The surface covered by the binder ran from the target's N-terminal tail along a helix rich in basic side chains to the loops beyond it. The target was the FAD assembly factor SdhE from Alphaproteobacteria, and the binder was a 92-residue minibinder.

Target sequence: MVLTMDGRIKRLHHKCKYMGMHENDVIFARFSKRYLDDLPENEIPQFEKLLEENDLDIFKWITGKLPVPAEFDNEVMEKLRHCQEFVEHQYNP

Starting design: SIDYKDLTDEEADEFLDIYEELYDKDFESLSIEQKKAYLIAKFIMDNQDGLIEKVAKLSNDKLNKLRKFLKENKGKGMNAEVLKEIEEIINA

In silico complex, binder last:
């Protein structure tokens, strides 16, 4: 399939909702709500590539339990790291 | 008629909407067409174009086996080992 940029963003919203691991479902729902609609076009491929990885590895990179691989040490990862702290803060209304 | 090799934005969005309706239902109770739509939407979300066309042609038995495999391997990503096992189910 060849989706437009808008179609890719819609696909990514659904992917963020259905990650697989509960902790990632929460983090990625926050990321999608805050950043995804305004994500710079060059960051969309970075995010798509990251989402091909194992869910537990992604979680460990975001939370600092494993070093971030060089290919994922980018603006998307920095934004995801902010969603961990923000998610915990917002989750205590 | 849908060209599964080249879904439009609107067609992909329709499958994703169907997934929202079906994701929490008992998969085995779904119609064969609902099972296909569910798995097509899953592979749209996972960016797996090559699998979408193949799912559209699967028997009910293969649809059930594929769904079971994906559930048991939730969160592993679409790495080469996972994709090989998916192809084995499809081609069995």
């Amino acid at each position: 399939m060849v989706l437009t940029m808008d179609g890719r963003i819609k696909r990514l919203h659904h992917k963020c909702k259905y990650m697989g691991m509960h902790e990632n479902d929460v983090i990625f729902a926050r990321f999608s709500k805050r950043y995804l609609d305004d994500l710079p076009e060059n960051e969309i491929p970075q995010f798509e590539k990251l989402l091909e990885e194992n869910d537990l590895d992604i979680f460990k990179w975001i939370t600092g339990k494993l070093p971030v691989p060089a290919e994922f040490d980018n603006e998307v990862m920095e934004k995801l790291r902010h969603c961990q702290e923000f998610v915990e803060h917002q989750y205590n209304p | 008629s849908i060209d599964y090799k080249d879904l439009t934005d609107e067609e992909a969005d329709e499958f994703l909407d169907i997934y929202e309706e079906l994701y929490d239902k008992d998969f085995e109770s779904l119609s064969i067409e609902q099972k296909k739509a569910y798995l097509i939407a899953k592979f749209i979300m996972d960016n797996q174009d090559g699998l979408i066309e193949k799912v559209a042609k699967l028997s009910n038995d293969k649809l059930n086996k594929l769904r079971k495999f994906l559930k048991e391997n939730k969160g592993k990503g679409m790495n080469a080992e996972v994709l090989k096992e998916i192809e084995e189910i499809i081609n069995a």

All structures and changes in binding were computed, not measured in a laboratory. Mutations were always in the binder, and each candidate was built from, and compared with, the best design so far.

## Candidate 1: position 20

The mutation was E to D at position 20, and the predicted hold on the target was tighter. Aspartate gave up glutamate's packing but kept the hydrogen bonds to target H14 and Y18 and the salt bridge to K17. Binder K42 also ceased to lie near target K15, which may have eased repulsion. D20 was carried forward.

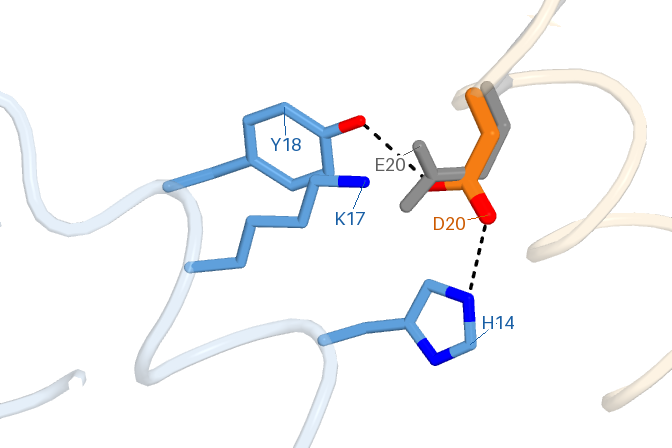
E to D at position 20, with the old side chain gray, the new one orange, and target H14, K17 and Y18 blue. The close-ups each come from a single predicted structure, whose polar contacts are dashed; only those that persist from model to model count as bonds in the text.

## Candidate 2: positions 12 and 52

Introducing A to V at position 12 and I to F at position 52 gave tighter predicted binding. The old residues had only grazed the target's tail, whereas V12 packed against target L3 and F52 against target M1. Binder D9 also gained packing with L3, while binder L7 left M1. Better burial of the tail probably helped, and both mutations were kept.

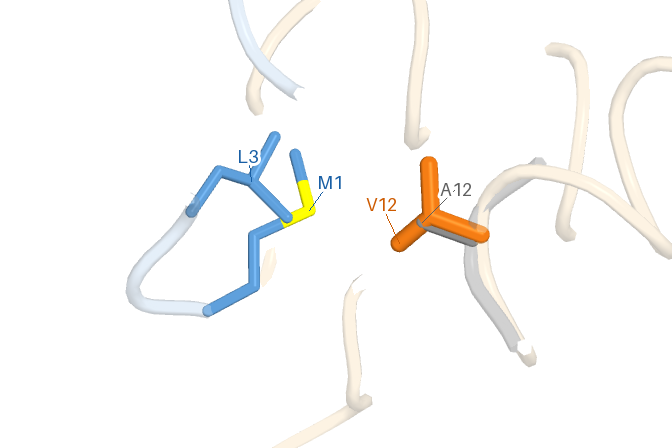
A to V at position 12, with target M1 and L3.

## Candidate 3: positions 9 and 19

With D to E at position 9 and Y to E at position 19, the modelled hold loosened sharply. D9 had hydrogen-bonded to the backbone and side chain of target T4, and Y19 had rested against target Y18. The candidate could not be placed reliably, so its new contacts were unknown.

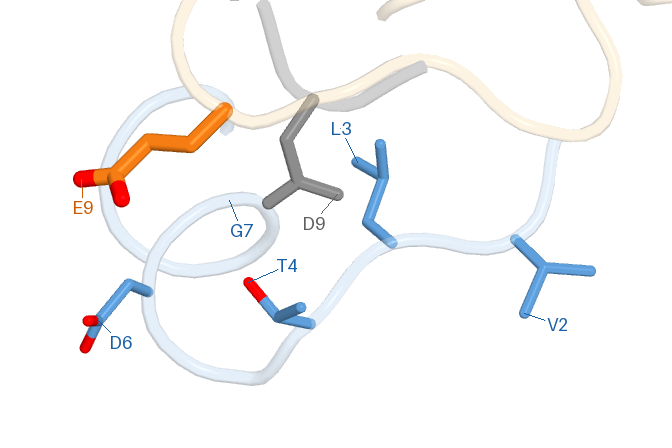
D to E at position 9, laid onto the earlier pose, with target V2, L3, T4, D6 and G7.

## Candidate 4: positions 23 and 46

The binding prediction for Y to E at position 23 with D to T at position 46 was a loss. E23 still lay against target Y18, but neutral T46 lost the salt bridge to target K15. Either the missing charge pair or the missing aromatic ring could have been responsible.

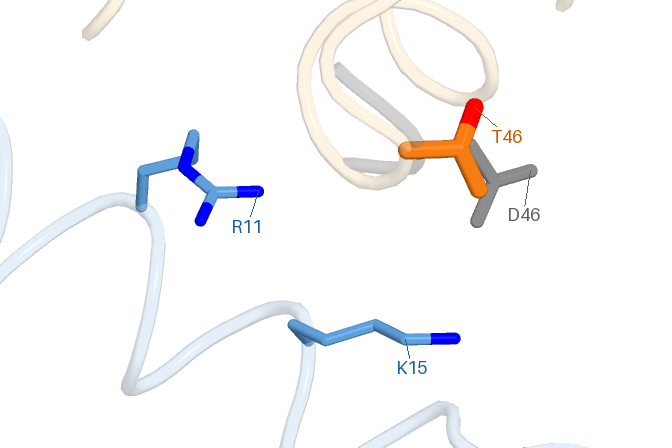
D to T at position 46, with target R11 and K15.

## Candidate 5: positions 16 and 46

Next came L to Y at position 16 and D to E at position 46, and predicted affinity worsened. Y16 touched target K10 as well as H14, and E46 kept the salt bridge to target K15. However, binder D9 lost its hydrogen bonds to target T4, and binder K42 again approached K15. The larger side chains may have shifted the binder.

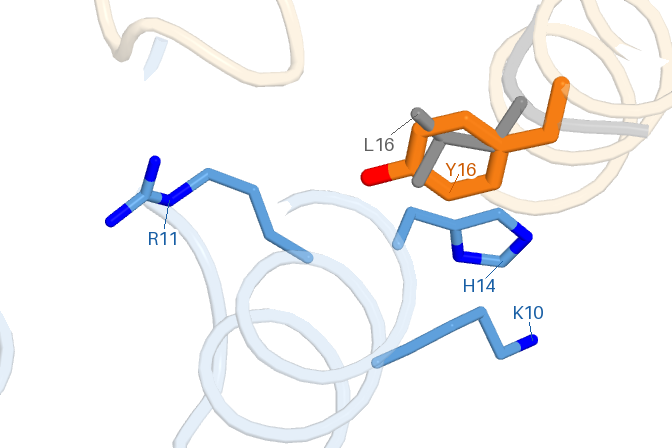
L to Y at position 16, with target K10, R11 and H14.

## Candidate 6: positions 20 and 44

The mutations were D to A at position 20 and I to Y at position 44, and the computed hold was far looser. No dependable complex emerged. Alanine could not replace D20's hydrogen bonds to target H14 and Y18, and tyrosine may have been too bulky where I44 had met target M1 and R11.

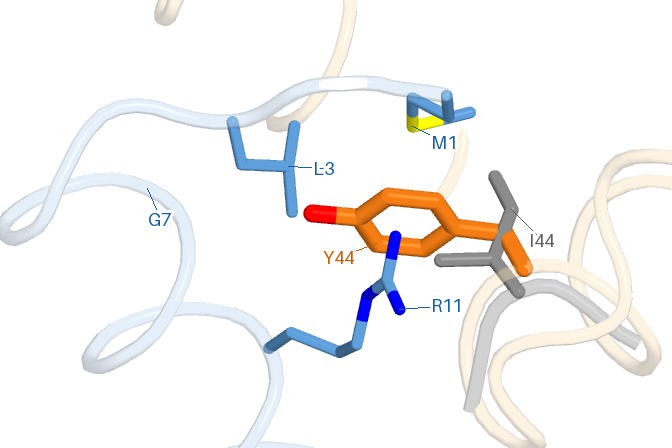
I to Y at position 44, with target M1, L3, G7 and R11.

## Candidate 7: positions 49 and 75

Introducing D to A at position 49 and G to A at position 75 gave looser predicted binding. A49 lost the hydrogen bond to the backbone of target M1. A75 kept the backbone bond to target D55, added one to L56 and touched M21. These mixed changes did not reveal which mutation was costly.

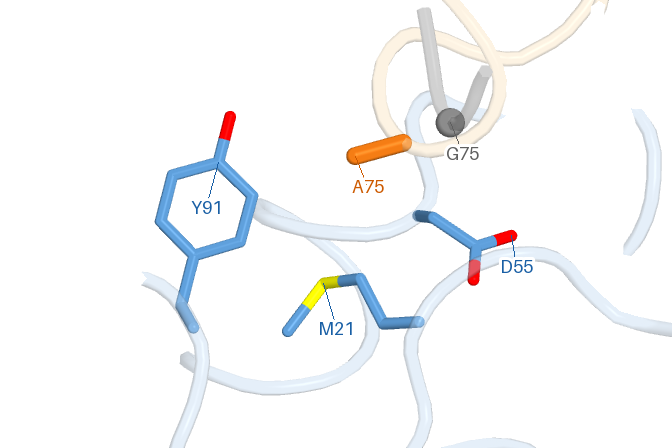
G to A at position 75, with target M21, D55 and Y91.

## Candidate 8: position 13

With D to S at position 13, the modelled hold tightened. Aspartate had simply leaned against target K10, whereas serine also hydrogen-bonded to it. Binder L16 gained packing with target R11 and a backbone hydrogen bond to H14, suggesting that the smaller residue let the helices settle together. S13 was carried forward.

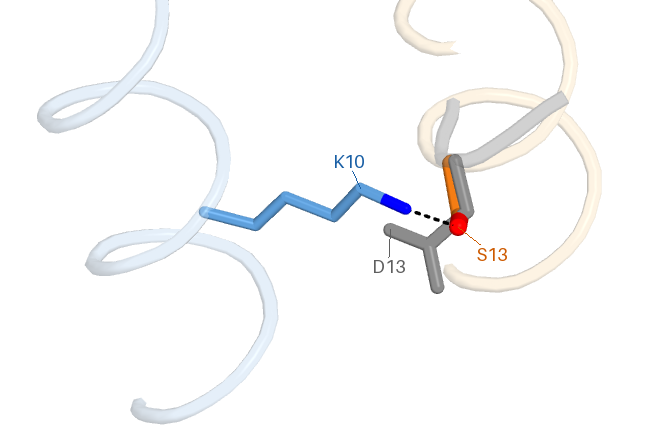
D to S at position 13, with target K10.

## Candidate 9: positions 20 and 49

The binding prediction for D to W at position 20 with D to Y at position 49 was a large loss. D20 had engaged target H14, K17 and Y18, and D49 had bonded to the backbone of target M1. Large neutral rings plausibly disrupted one or both sites, but the new arrangement was too uncertain to interpret.

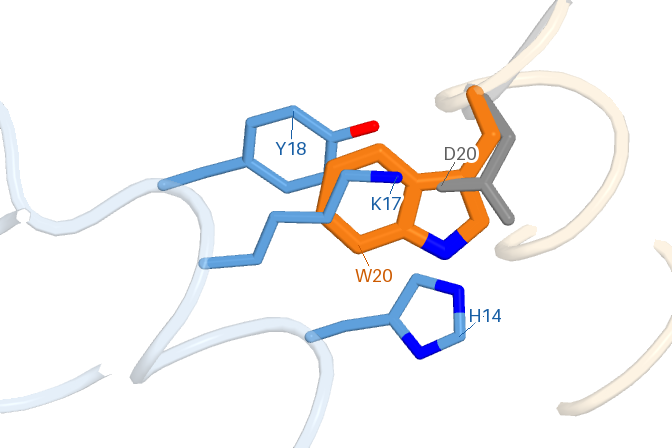
D to W at position 20, laid onto the earlier pose, with target H14, K17 and Y18.

## Candidate 10: position 9

Next came D to L at position 9, and predicted affinity worsened greatly. Leucine lost the hydrogen bonds to target T4 and the packing against L3 and T4, only brushing G7 and K10. Binder S13 also lost its bond to K10. This single mutation suggested that D9's polar grip on the tail steadied the neighbouring interface.

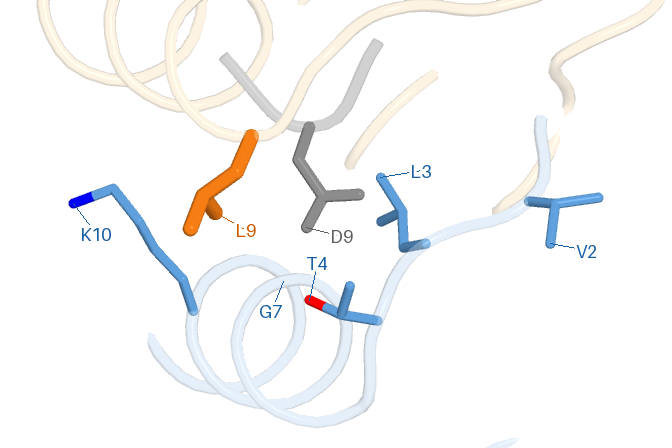
D to L at position 9, with target V2, L3, T4, G7 and K10.

## Candidate 11: position 19

The mutation was Y to H at position 19, and the computed hold was looser. Histidine stayed against target Y18 and added packing and a hydrogen bond with target H14, but binder D20 lost its own bond to H14. The new contact may have displaced a more useful one.

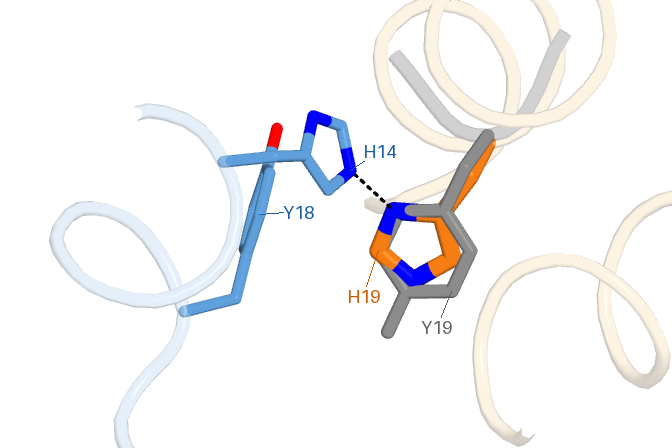
Y to H at position 19, with target H14 and Y18.

## Candidate 12: positions 9 and 44

Introducing D to T at position 9 and I to W at position 44 gave much looser predicted binding. The binder's placement became unreliable. Threonine lacked the carboxylate that had held target T4, and tryptophan may have crowded target M1 and R11, though the two effects could not be separated.

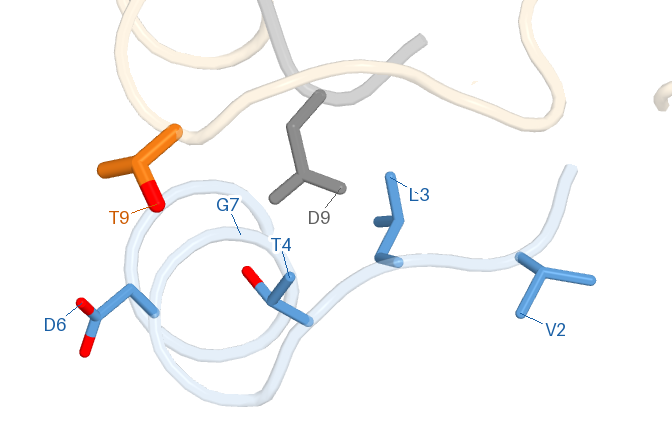
D to T at position 9, laid onto the earlier pose, with target V2, L3, T4, D6 and G7.

## Candidate 13: positions 20 and 23

With D to E at position 20 and Y to R at position 23, the modelled hold loosened greatly. E20 kept the salt bridge to target K17, but binder positions 16 and 20 both lost their hydrogen bonds to target H14. R23 still touched target Y18 and added a hydrogen bond to it. Glutamate had already fared worse than aspartate at position 20, and a positive charge near this basic helix may have added to the cost.

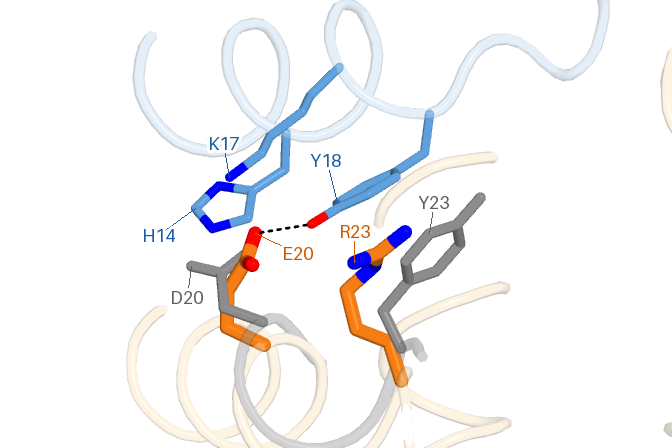
D to E at position 20 and Y to R at position 23, with target H14, K17 and Y18.

## Candidate 14: position 49

The binding prediction for D to S at position 49 was essentially no change. Serine lost the hydrogen bond to target M1 and most of the packing, so those contacts appeared dispensable. The best design so far retained D49.

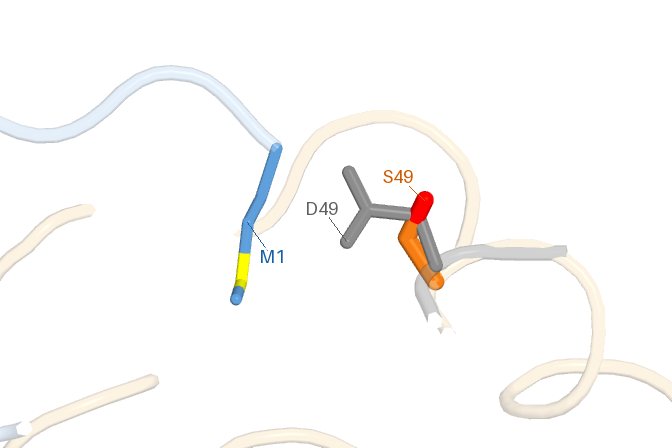
D to S at position 49, with target M1.

## Candidate 15: positions 45 and 74

Next came M to Q at position 45 and K to Q at position 74, and predicted affinity worsened sharply. M45 had spanned target H14, K15 and Y18. Q45 gained a hydrogen bond to H14 but lost the packing with K15, which binder K42 again approached. Q74 still touched target G20, so the contacts pointed toward position 45 without isolating it.

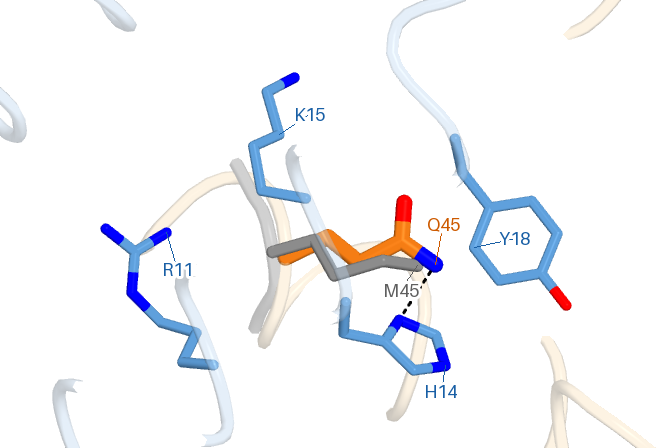
M to Q at position 45, with target R11, H14, K15 and Y18.

## Candidate 16: positions 16 and 76

The mutations were L to E at position 16 and K to Y at position 76, and the computed hold was far looser. E16 kept contact with target H14 but lost leucine's packing against K10 and R11, and binder D17 lost its salt bridge to K10. Position 76 scarcely reached target N54 with either residue. The likelier explanation was that position 16 needed a nonpolar side chain, even among basic neighbours.

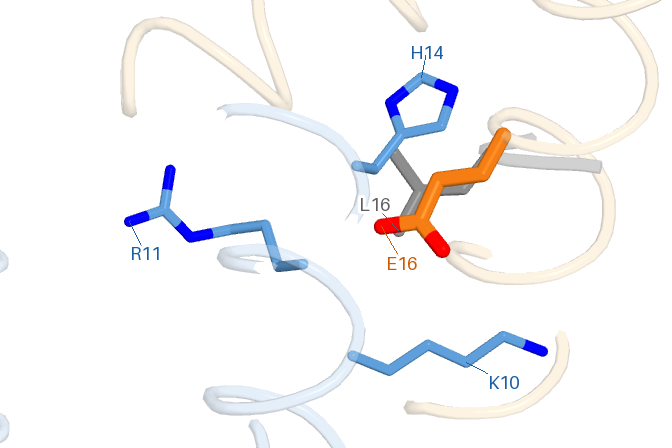
L to E at position 16, with target K10, R11 and H14.

## Candidate 17: position 74

Introducing K to L at position 74 left predicted binding about steady. Leucine rested against target G20 as lysine had, suggesting that this contact needed no charge. The mutation was not kept.

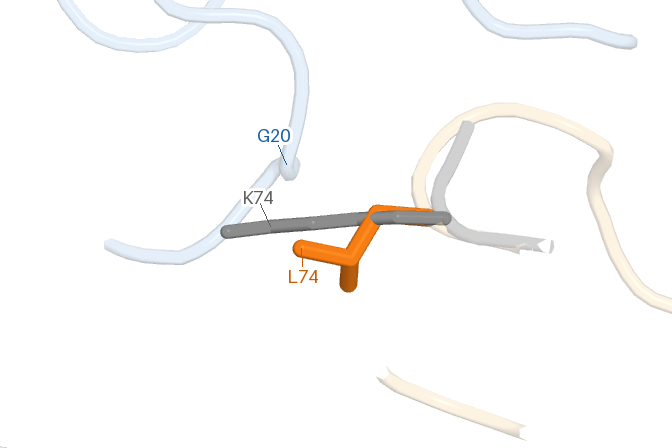
K to L at position 74, with target G20.

## The resulting design

Candidate 8 was the best overall and was predicted to bind far better than the starting design. It carried A to V at position 12, D to S at position 13, E to D at position 20 and I to F at position 52.

Final design: SIDYKDLTDEEVSEFLDIYDELYDKDFESLSIEQKKAYLIAKFIMDNQDGLFEKVAKLSNDKLNKLRKFLKENKGKGMNAEVLKEIEEIINA

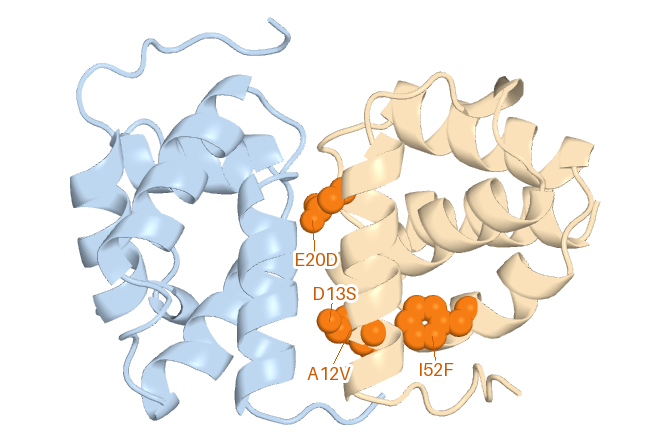
The final complex, with the target pale blue, the binder pale orange and the side chains that differed from the start as orange spheres.

Along the binder's first helix, the predictions favored short polar side chains: D9 for target T4, S13 for target K10, and D20 for target H14, K17 and Y18. Acidic D17 and D46 paired with target K10 and K15. The favored packing came from hydrophobic V12, I44 and F52 over the target's tail, L16 and M45 against its helix, and aromatic Y19 and Y23 beside target Y18, although most of these were tested only in paired mutations. Binder positions 49 and 74 were more forgiving, accepting serine and leucine respectively.

The predictions argued against replacing binder D9 or D20 and, less directly, against large rings at position 44 or polar side chains at positions 16 and 45. They favored an added hydrogen bond when the existing bonds and packing survived alongside it.